The binder covers a surface of the YwpF-like protein made mostly of β-strands, where hydrophobic side chains lie among polar and charged ones, together with nearby loops and the N-terminus. It is a helical minibinder of 81 residues.

Target sequence: MKTFKLKQLQIVEFHSDTYQTVHIPLIDGLSINREDKENRWLIEAYTKRDLLDYFTELKETYKELIIHVKITTELNELATFITSIIGINQIGDNINILFLGTMVDQKTNKLEEILQQLMKEGNRGGDLLNKFKEYL

Starting binder sequence: EESLKKELKEFFKEYLKEIKNSGLDFDQDMIISRLIVYLKLYAIENDEEVSDEELEKFYRRLKGKSIDEIEKIFDEIFGIQ

Predicted structure:
């Protein structure tokens, strides 16, 4: 398996027919390519405790989340993952969020176009994510 | 298995070298956070579950210990000589 620094994290959110991304300020982060047959990565975000309630609600509300990340350097292109939050750990004045999921092969701009088109077609919530996976 | 334990040991040793060589002000909580990632990864690779509560107990066990003590606990958990 291979490890990479996580340099940027954005959570993709869908609110009332709108699409938006939420930037997560990172103190540190780690991305682990497990190189297994399922091609699942473990992604760690180390951030301030102020975000504890936000991530707790995301984990309780959504089985899966779309996230955008920058790996290794902030100069790299965004990569997109379909993930689940599998852990939220309190670490002193900070928290550690663990995501498990798969990288999406396509560029972020194309993925945003697909998501916008699916929303225009009336798809919402889990149905939206399932149809997005079908395009992939 | 033993190859995964060796990989995690190597990752942790490299991480500690980076901290020691950087001269940057890394706190203990960041080191413990990294060990929680490795413990969770190990559980996943062995089809085992570890709860957030168990990981928080692990944090409390390590809080306040020296880096050398934390290394010994890591080696104990992963069976490293």

At the start, the binder's helix 2 makes most of the contacts, meeting target residues such as Asp28, Glu44, Tyr46 and Asn96. Helix 1 lies against the target's Met1, and helix 3 reaches the stretch around its Asn89. Each step mutates the parent, meaning the best design so far. All structures and changes in binding are computed predictions, unconfirmed by measurement.

Step 1. What does S33N+E56Q do to the starting design?

Result: The pair is predicted to be tolerated, with no gain, so the parent stays. In helix 2, Asn33 keeps the serine's hydrogen bonds to target Glu44 and Asn96 and adds packing against Ile91. In helix 3, Gln56 still bonds to the backbone of target Gln90. Polar contacts lost by binder Lys40 and Asp52 may offset the extra packing.

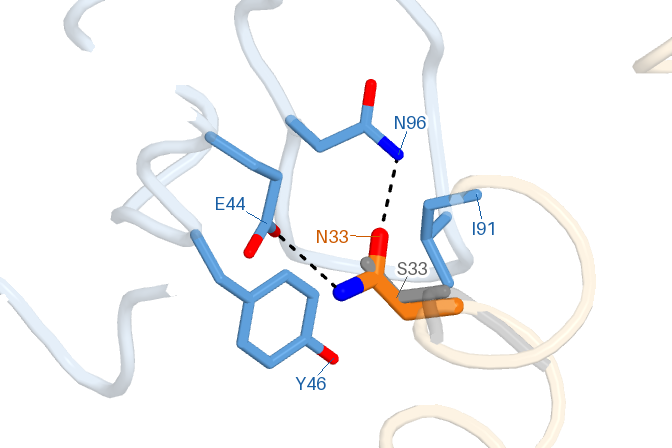
S33N beside target Glu44, Tyr46, Ile91 and Asn96, with the old side chain gray, the new one orange and target residues blue. Dashes in these pictures mark polar contacts in a single prediction; the text goes by what most predictions agree on, which may be fewer bonds.

Step 2. How does S33K+Y38F fare?

Result: It ranks far lower and is dropped. No reliable binding arrangement emerges. Binder Tyr38 only grazes target Leu30 in the parent, so the likelier cause is a long lysine fitting badly where Ser33 bonds to target Glu44 and Asn96.

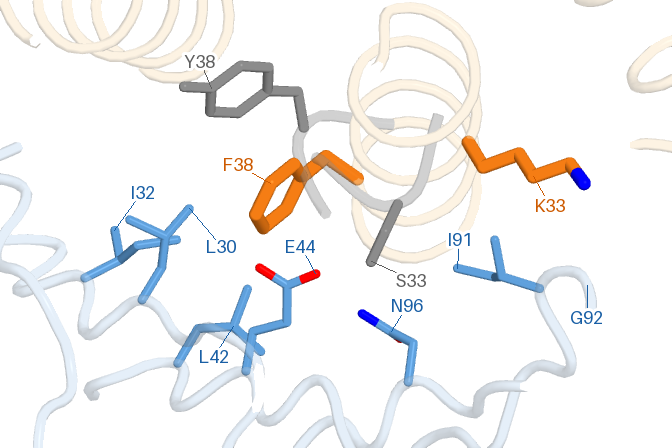
S33K+Y38F among target residues including Leu30, Ile32, Glu44 and Asn96.

Step 3. What follows from M30L+K40Y?

Result: The rank is about the same, and the parent is retained. Binder Leu30 rests against target Asp28 and Tyr46, as methionine does. Binder Tyr40 gives up the lysine's hydrogen bond to the backbone of target Ile86 but covers Ile86, Gly87 and Leu98, suggesting that this nonpolar patch accepts a ring.

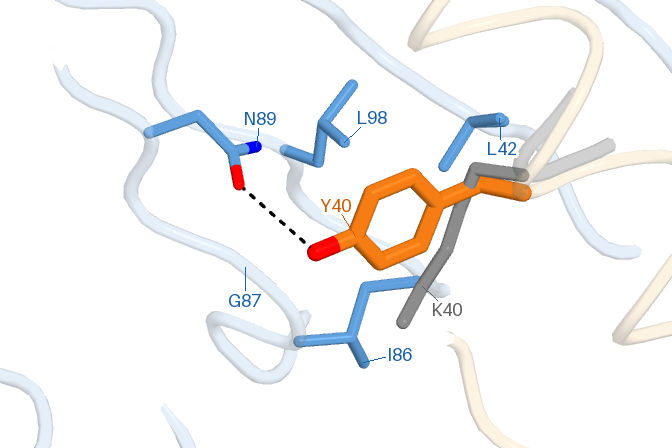
K40Y near target Ile86, Gly87 and Leu98.

Step 4. What happens with E7F+Y59A?

Result: The modelled interface holds level, and neither mutation is kept. In helix 1, Phe7 trades a hydrogen bond to the backbone of target Met1 for packing against Met1 and Thr3. In helix 3, Ala59 loses the tyrosine's contacts with target Ile91 and Gly92. Gains and losses may cancel.

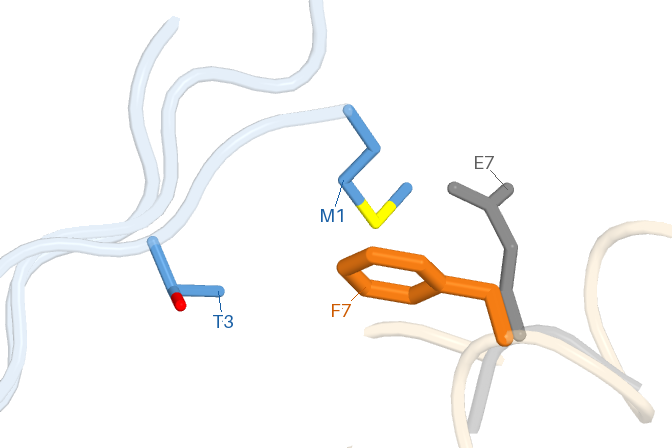
E7F beside target Met1 and Thr3.

Step 5. How does R34M+E45M compare with the parent?

Result: It is a far poorer predicted binder, is discarded, and cannot be placed on the target with confidence. In the parent, binder Arg34 forms a salt bridge with target Asp28, and binder Glu45 with the target's own Arg34. Methionine can make neither, which plausibly explains the fall.

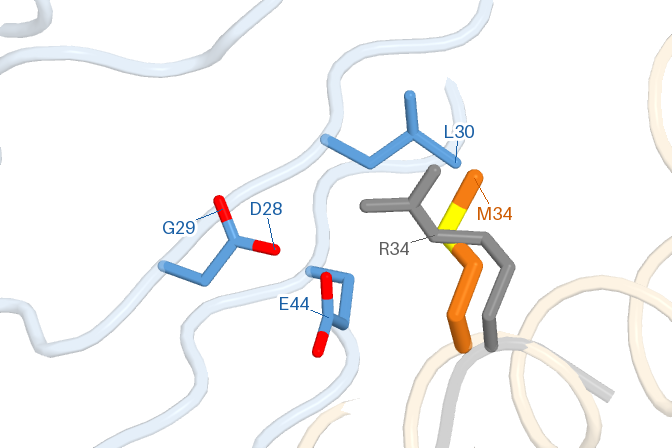
R34M laid onto the parent's pose, near target Asp28, Leu30 and Glu44.

Step 6. What is the effect of M30L+R34E?

Result: The modelled interaction gets weaker, so the parent stays. Binder Leu30 preserves the packing at its position, but Glu34 loses the salt bridge to target Asp28 and hardly reaches target Leu30. Since M30L is tolerated in step 3, suspicion falls on placing an acid near Asp28.

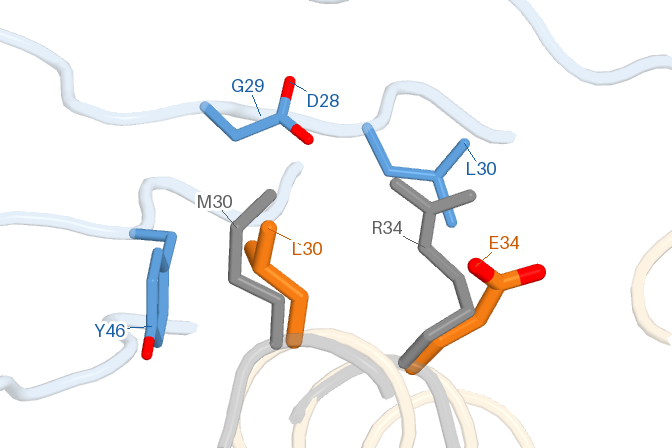
M30L+R34E with target Asp28, Leu30 and Tyr46.

Step 7. Where does V37T+I67L rank?

Result: It ranks higher and becomes the parent. Binder Thr37, similar in shape to valine, still sits against target Glu44, now touches Leu98, and adds hydrogen bonds to Glu44 and Asn96. Position 67 in helix 4 has no lasting target contact before or after, so the new hydroxyl is the likelier contributor, though it is not tested alone.

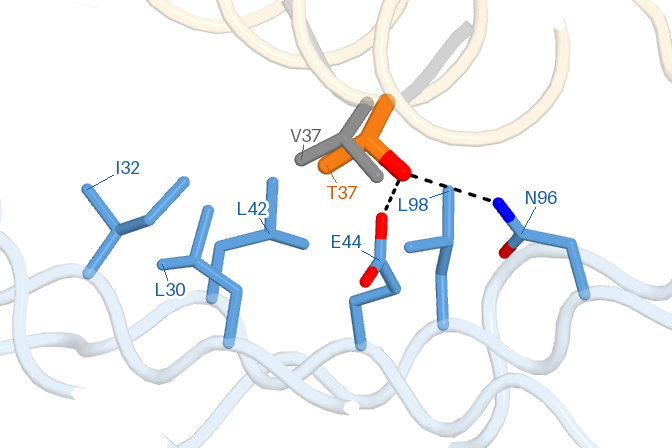
V37T among target residues including Glu44, Asn96 and Leu98.

Step 8. What does S33N+L41E do to this parent?

Result: The modelled interface deteriorates sharply, and the pair is dropped. The binder shifts, and its Asn33 lacks the serine's hydrogen bonds to target Asn96. Binder Leu41 nestles among target Met1, Ile32, Arg34 and Leu42, whereas Glu41 finds no stable partner here. Losing that packing without compensation may unseat the helix.

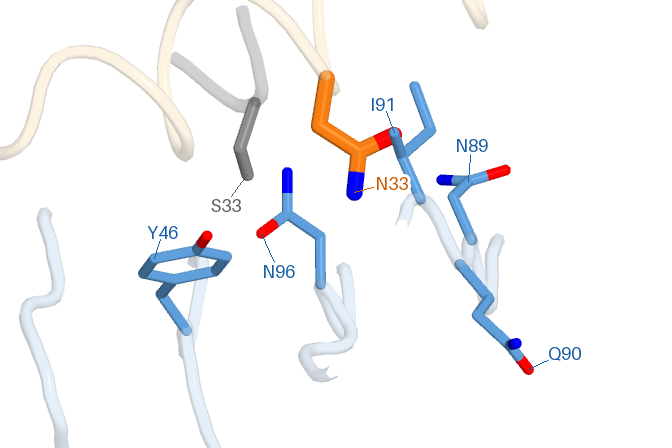
S33N near target Tyr46, Ile91 and Asn96.

Step 9. How does S33I+L55F fare?

Result: It ranks far lower and is set aside. Binder Ile33 keeps packing against target Tyr46 and Ile91, but both it and Thr37 lose hydrogen bonding to Asn96. In helix 3, Phe55 only brushes target Asn89, which leucine contacts well. The broken polar network is a plausible cause.

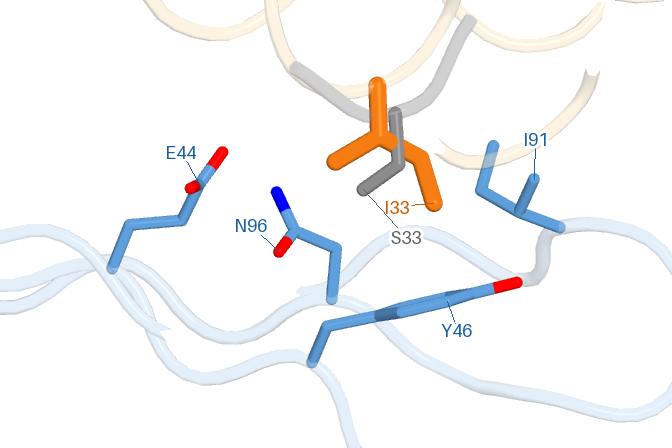
S33I with target Glu44, Tyr46, Ile91 and Asn96.

Step 10. What comes of M30V+T37H?

Result: The pair is predicted to be severely damaging and is not kept. No dependable complex is found. Histidine may be too bulky where binder Thr37 bonds to target Glu44 and Asn96, and valine may fail to match Met30 against target Asp28 and Tyr46.

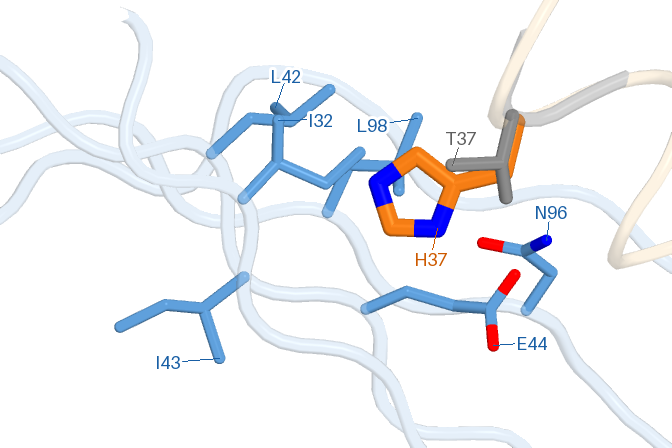
T37H laid onto the parent's pose, near target Glu44, Asn96 and Leu98.

Step 11. What does L4F+D29Y change?

Result: The design ranks lower, leaving the parent in place. Binder Phe4 meets target Met1 as leucine does, and Tyr29 extends the aspartate's contact with target Ile91 to Gly92. Binder Glu7 loses its hydrogen bond to Met1, but the contacts offer no clear explanation.

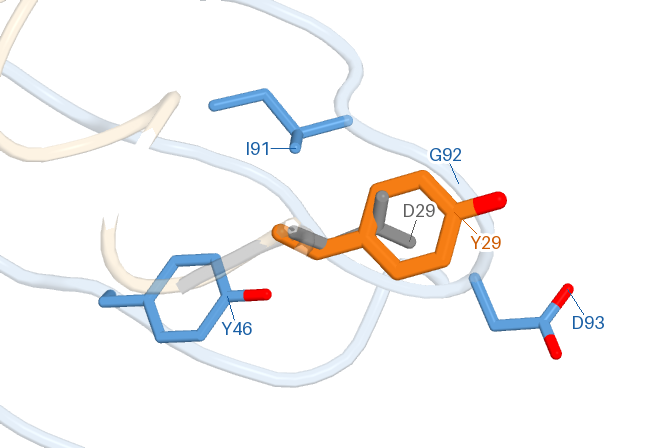
D29Y near target Tyr46, Ile91, Gly92 and Asp93.

Step 12. How does S33M+R34K compare?

Result: It is a much poorer predicted binder and is discarded, with its placement uncertain. Methionine lacks the hydroxyl that binder Ser33 offers target Asn96. Lysine keeps the charge of binder Arg34, but may not span target Asp28 and Glu44 as arginine does in this parent.

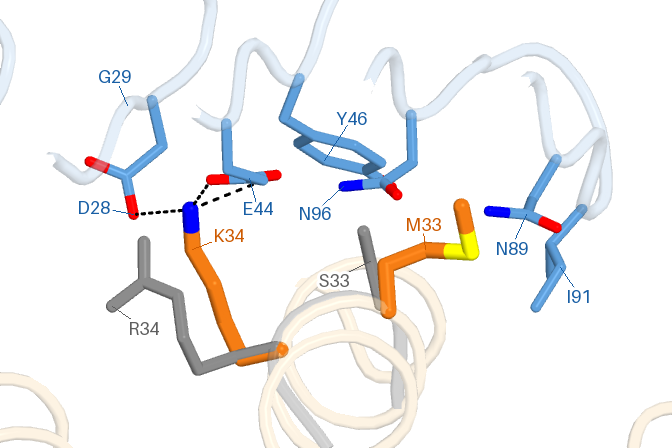
S33M+R34K among target residues including Asp28, Glu44, Tyr46 and Asn96.

Step 13. What happens with Y15E+E45F?

Result: The modelled interaction gets weaker, and the parent stays. Position 15 in helix 1 loses only a faint contact with target Asp28. Binder Phe45 lies against target Arg34, Asp36 and Arg40 but forfeits the glutamate's salt bridge to that Arg34. This charged loop may prefer a charged partner.

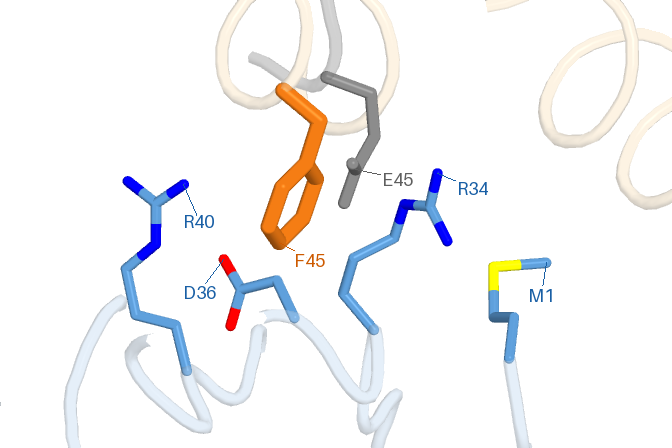
E45F with target Met1, Arg34, Asp36 and Arg40.

Step 14. What is the effect of K40F+L41E?

Result: The modelled interface improves, and both mutations are carried forward. Binder Phe40 loses the lysine's bond to the target backbone but spreads over Ile86, Gly87, Asn89 and Leu98. Binder Glu41 gives up target Ile32 and Leu42, yet stays against Met1 and forms a salt bridge with target Arg34. The contrast with step 8 suggests that L41E depends on its neighbors, with the ring perhaps steadying the helix.

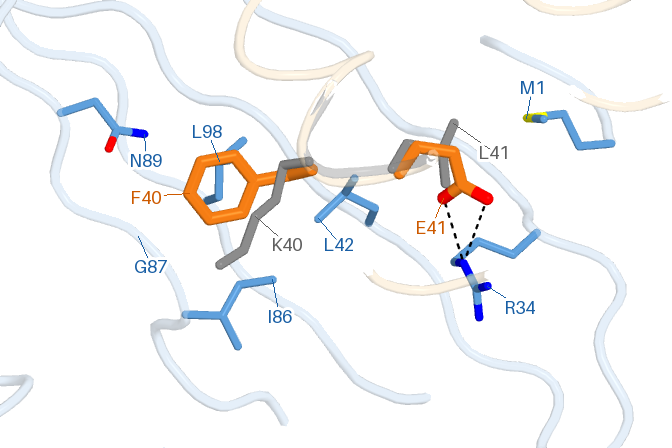
K40F+L41E among target residues including Met1, Arg34, Ile86 and Leu98.

Step 15. Where does I32F+S33N rank?

Result: It ranks higher and becomes the parent. Binder Phe32 rests on target Ile91, which isoleucine scarcely reaches. Asn33 keeps the serine's bonds to target Asn96 and adds one to Glu44, while binder Tyr38 settles against target Leu30 and Ile32. Either mutation may contribute, and steps 1 and 8 suggest that the value of Asn33 depends on context.

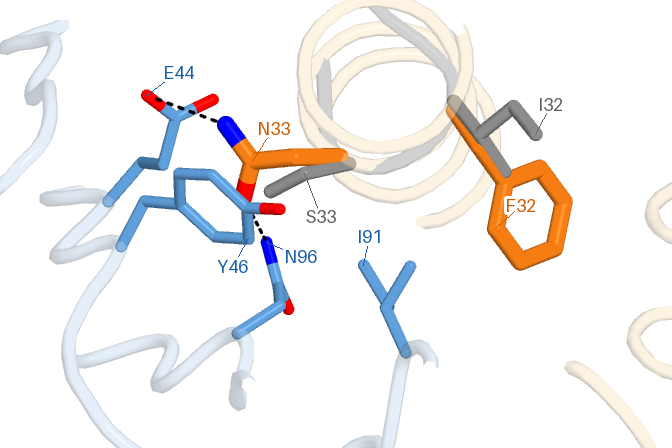
I32F+S33N with target Glu44, Tyr46, Ile91 and Asn96.

Step 16. What follows from E7F+R34E?

Result: The modelled interaction gets much weaker, and the pair is dropped. Neither new side chain holds a target contact. Binder position 34 loses its salt bridges to target Asp28 and Glu44, which probably repel glutamate, and helix 1 loses its packing around target Met1.

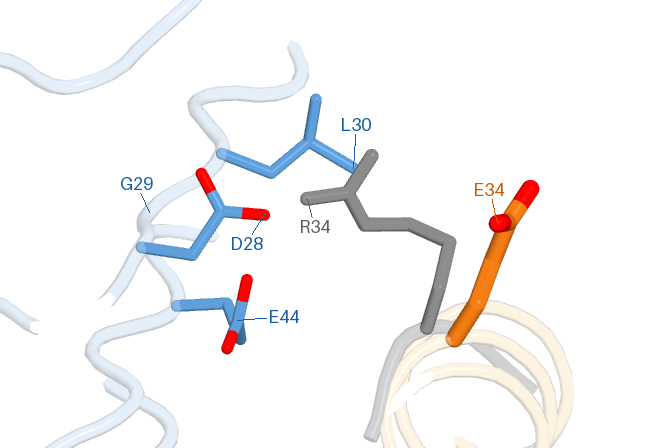
R34E near target Asp28, Leu30 and Glu44.

The best design comes from step 15. It carries I32F+S33N+V37T+K40F+L41E+I67L, ranks far higher than the start, and has a confidently predicted interface.

Final binder sequence: EESLKKELKEFFKEYLKEIKNSGLDFDQDMIFNRLITYLFEYAIENDEEVSDEELEKFYRRLKGKSLDEIEKIFDEIFGIQ

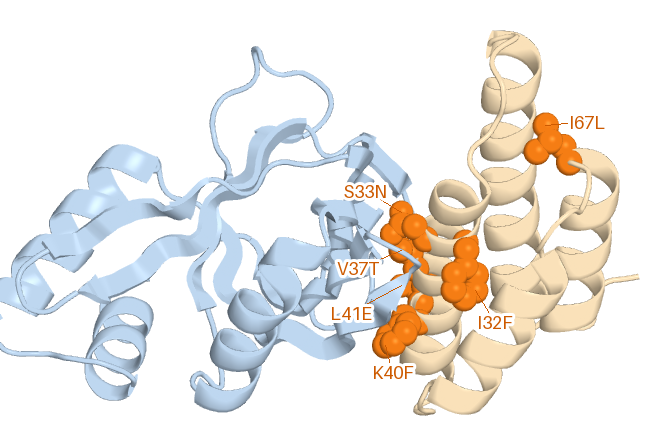
The final complex, with the target pale blue, the binder pale orange and side chains that differ from the start as orange spheres.

Against this target, the predictions favor a helix 2 with a polar center and hydrophobic flanks, although paired mutations make each residue's role an inference. Binder positions 33 and 37 suit compact hydrogen-bonding side chains facing target Glu44 and Asn96: asparagine or serine at 33, threonine at 37. Binder position 34 suits arginine, bridging target Asp28 and Glu44. The target's Arg34 is matched by binder Glu45 and, alongside Phe40, by Glu41.

Around this center, the favored design puts Phe32 and Ile36 on target Ile91, Phe40 on target Ile86 and Leu98, and Leu4, Leu8 and Phe11 of helix 1 around target Met1. The predictions argue against long or nonpolar side chains at binder position 33, histidine at 37, nonpolar replacements for Glu45, and replacing binder Arg34, even with lysine.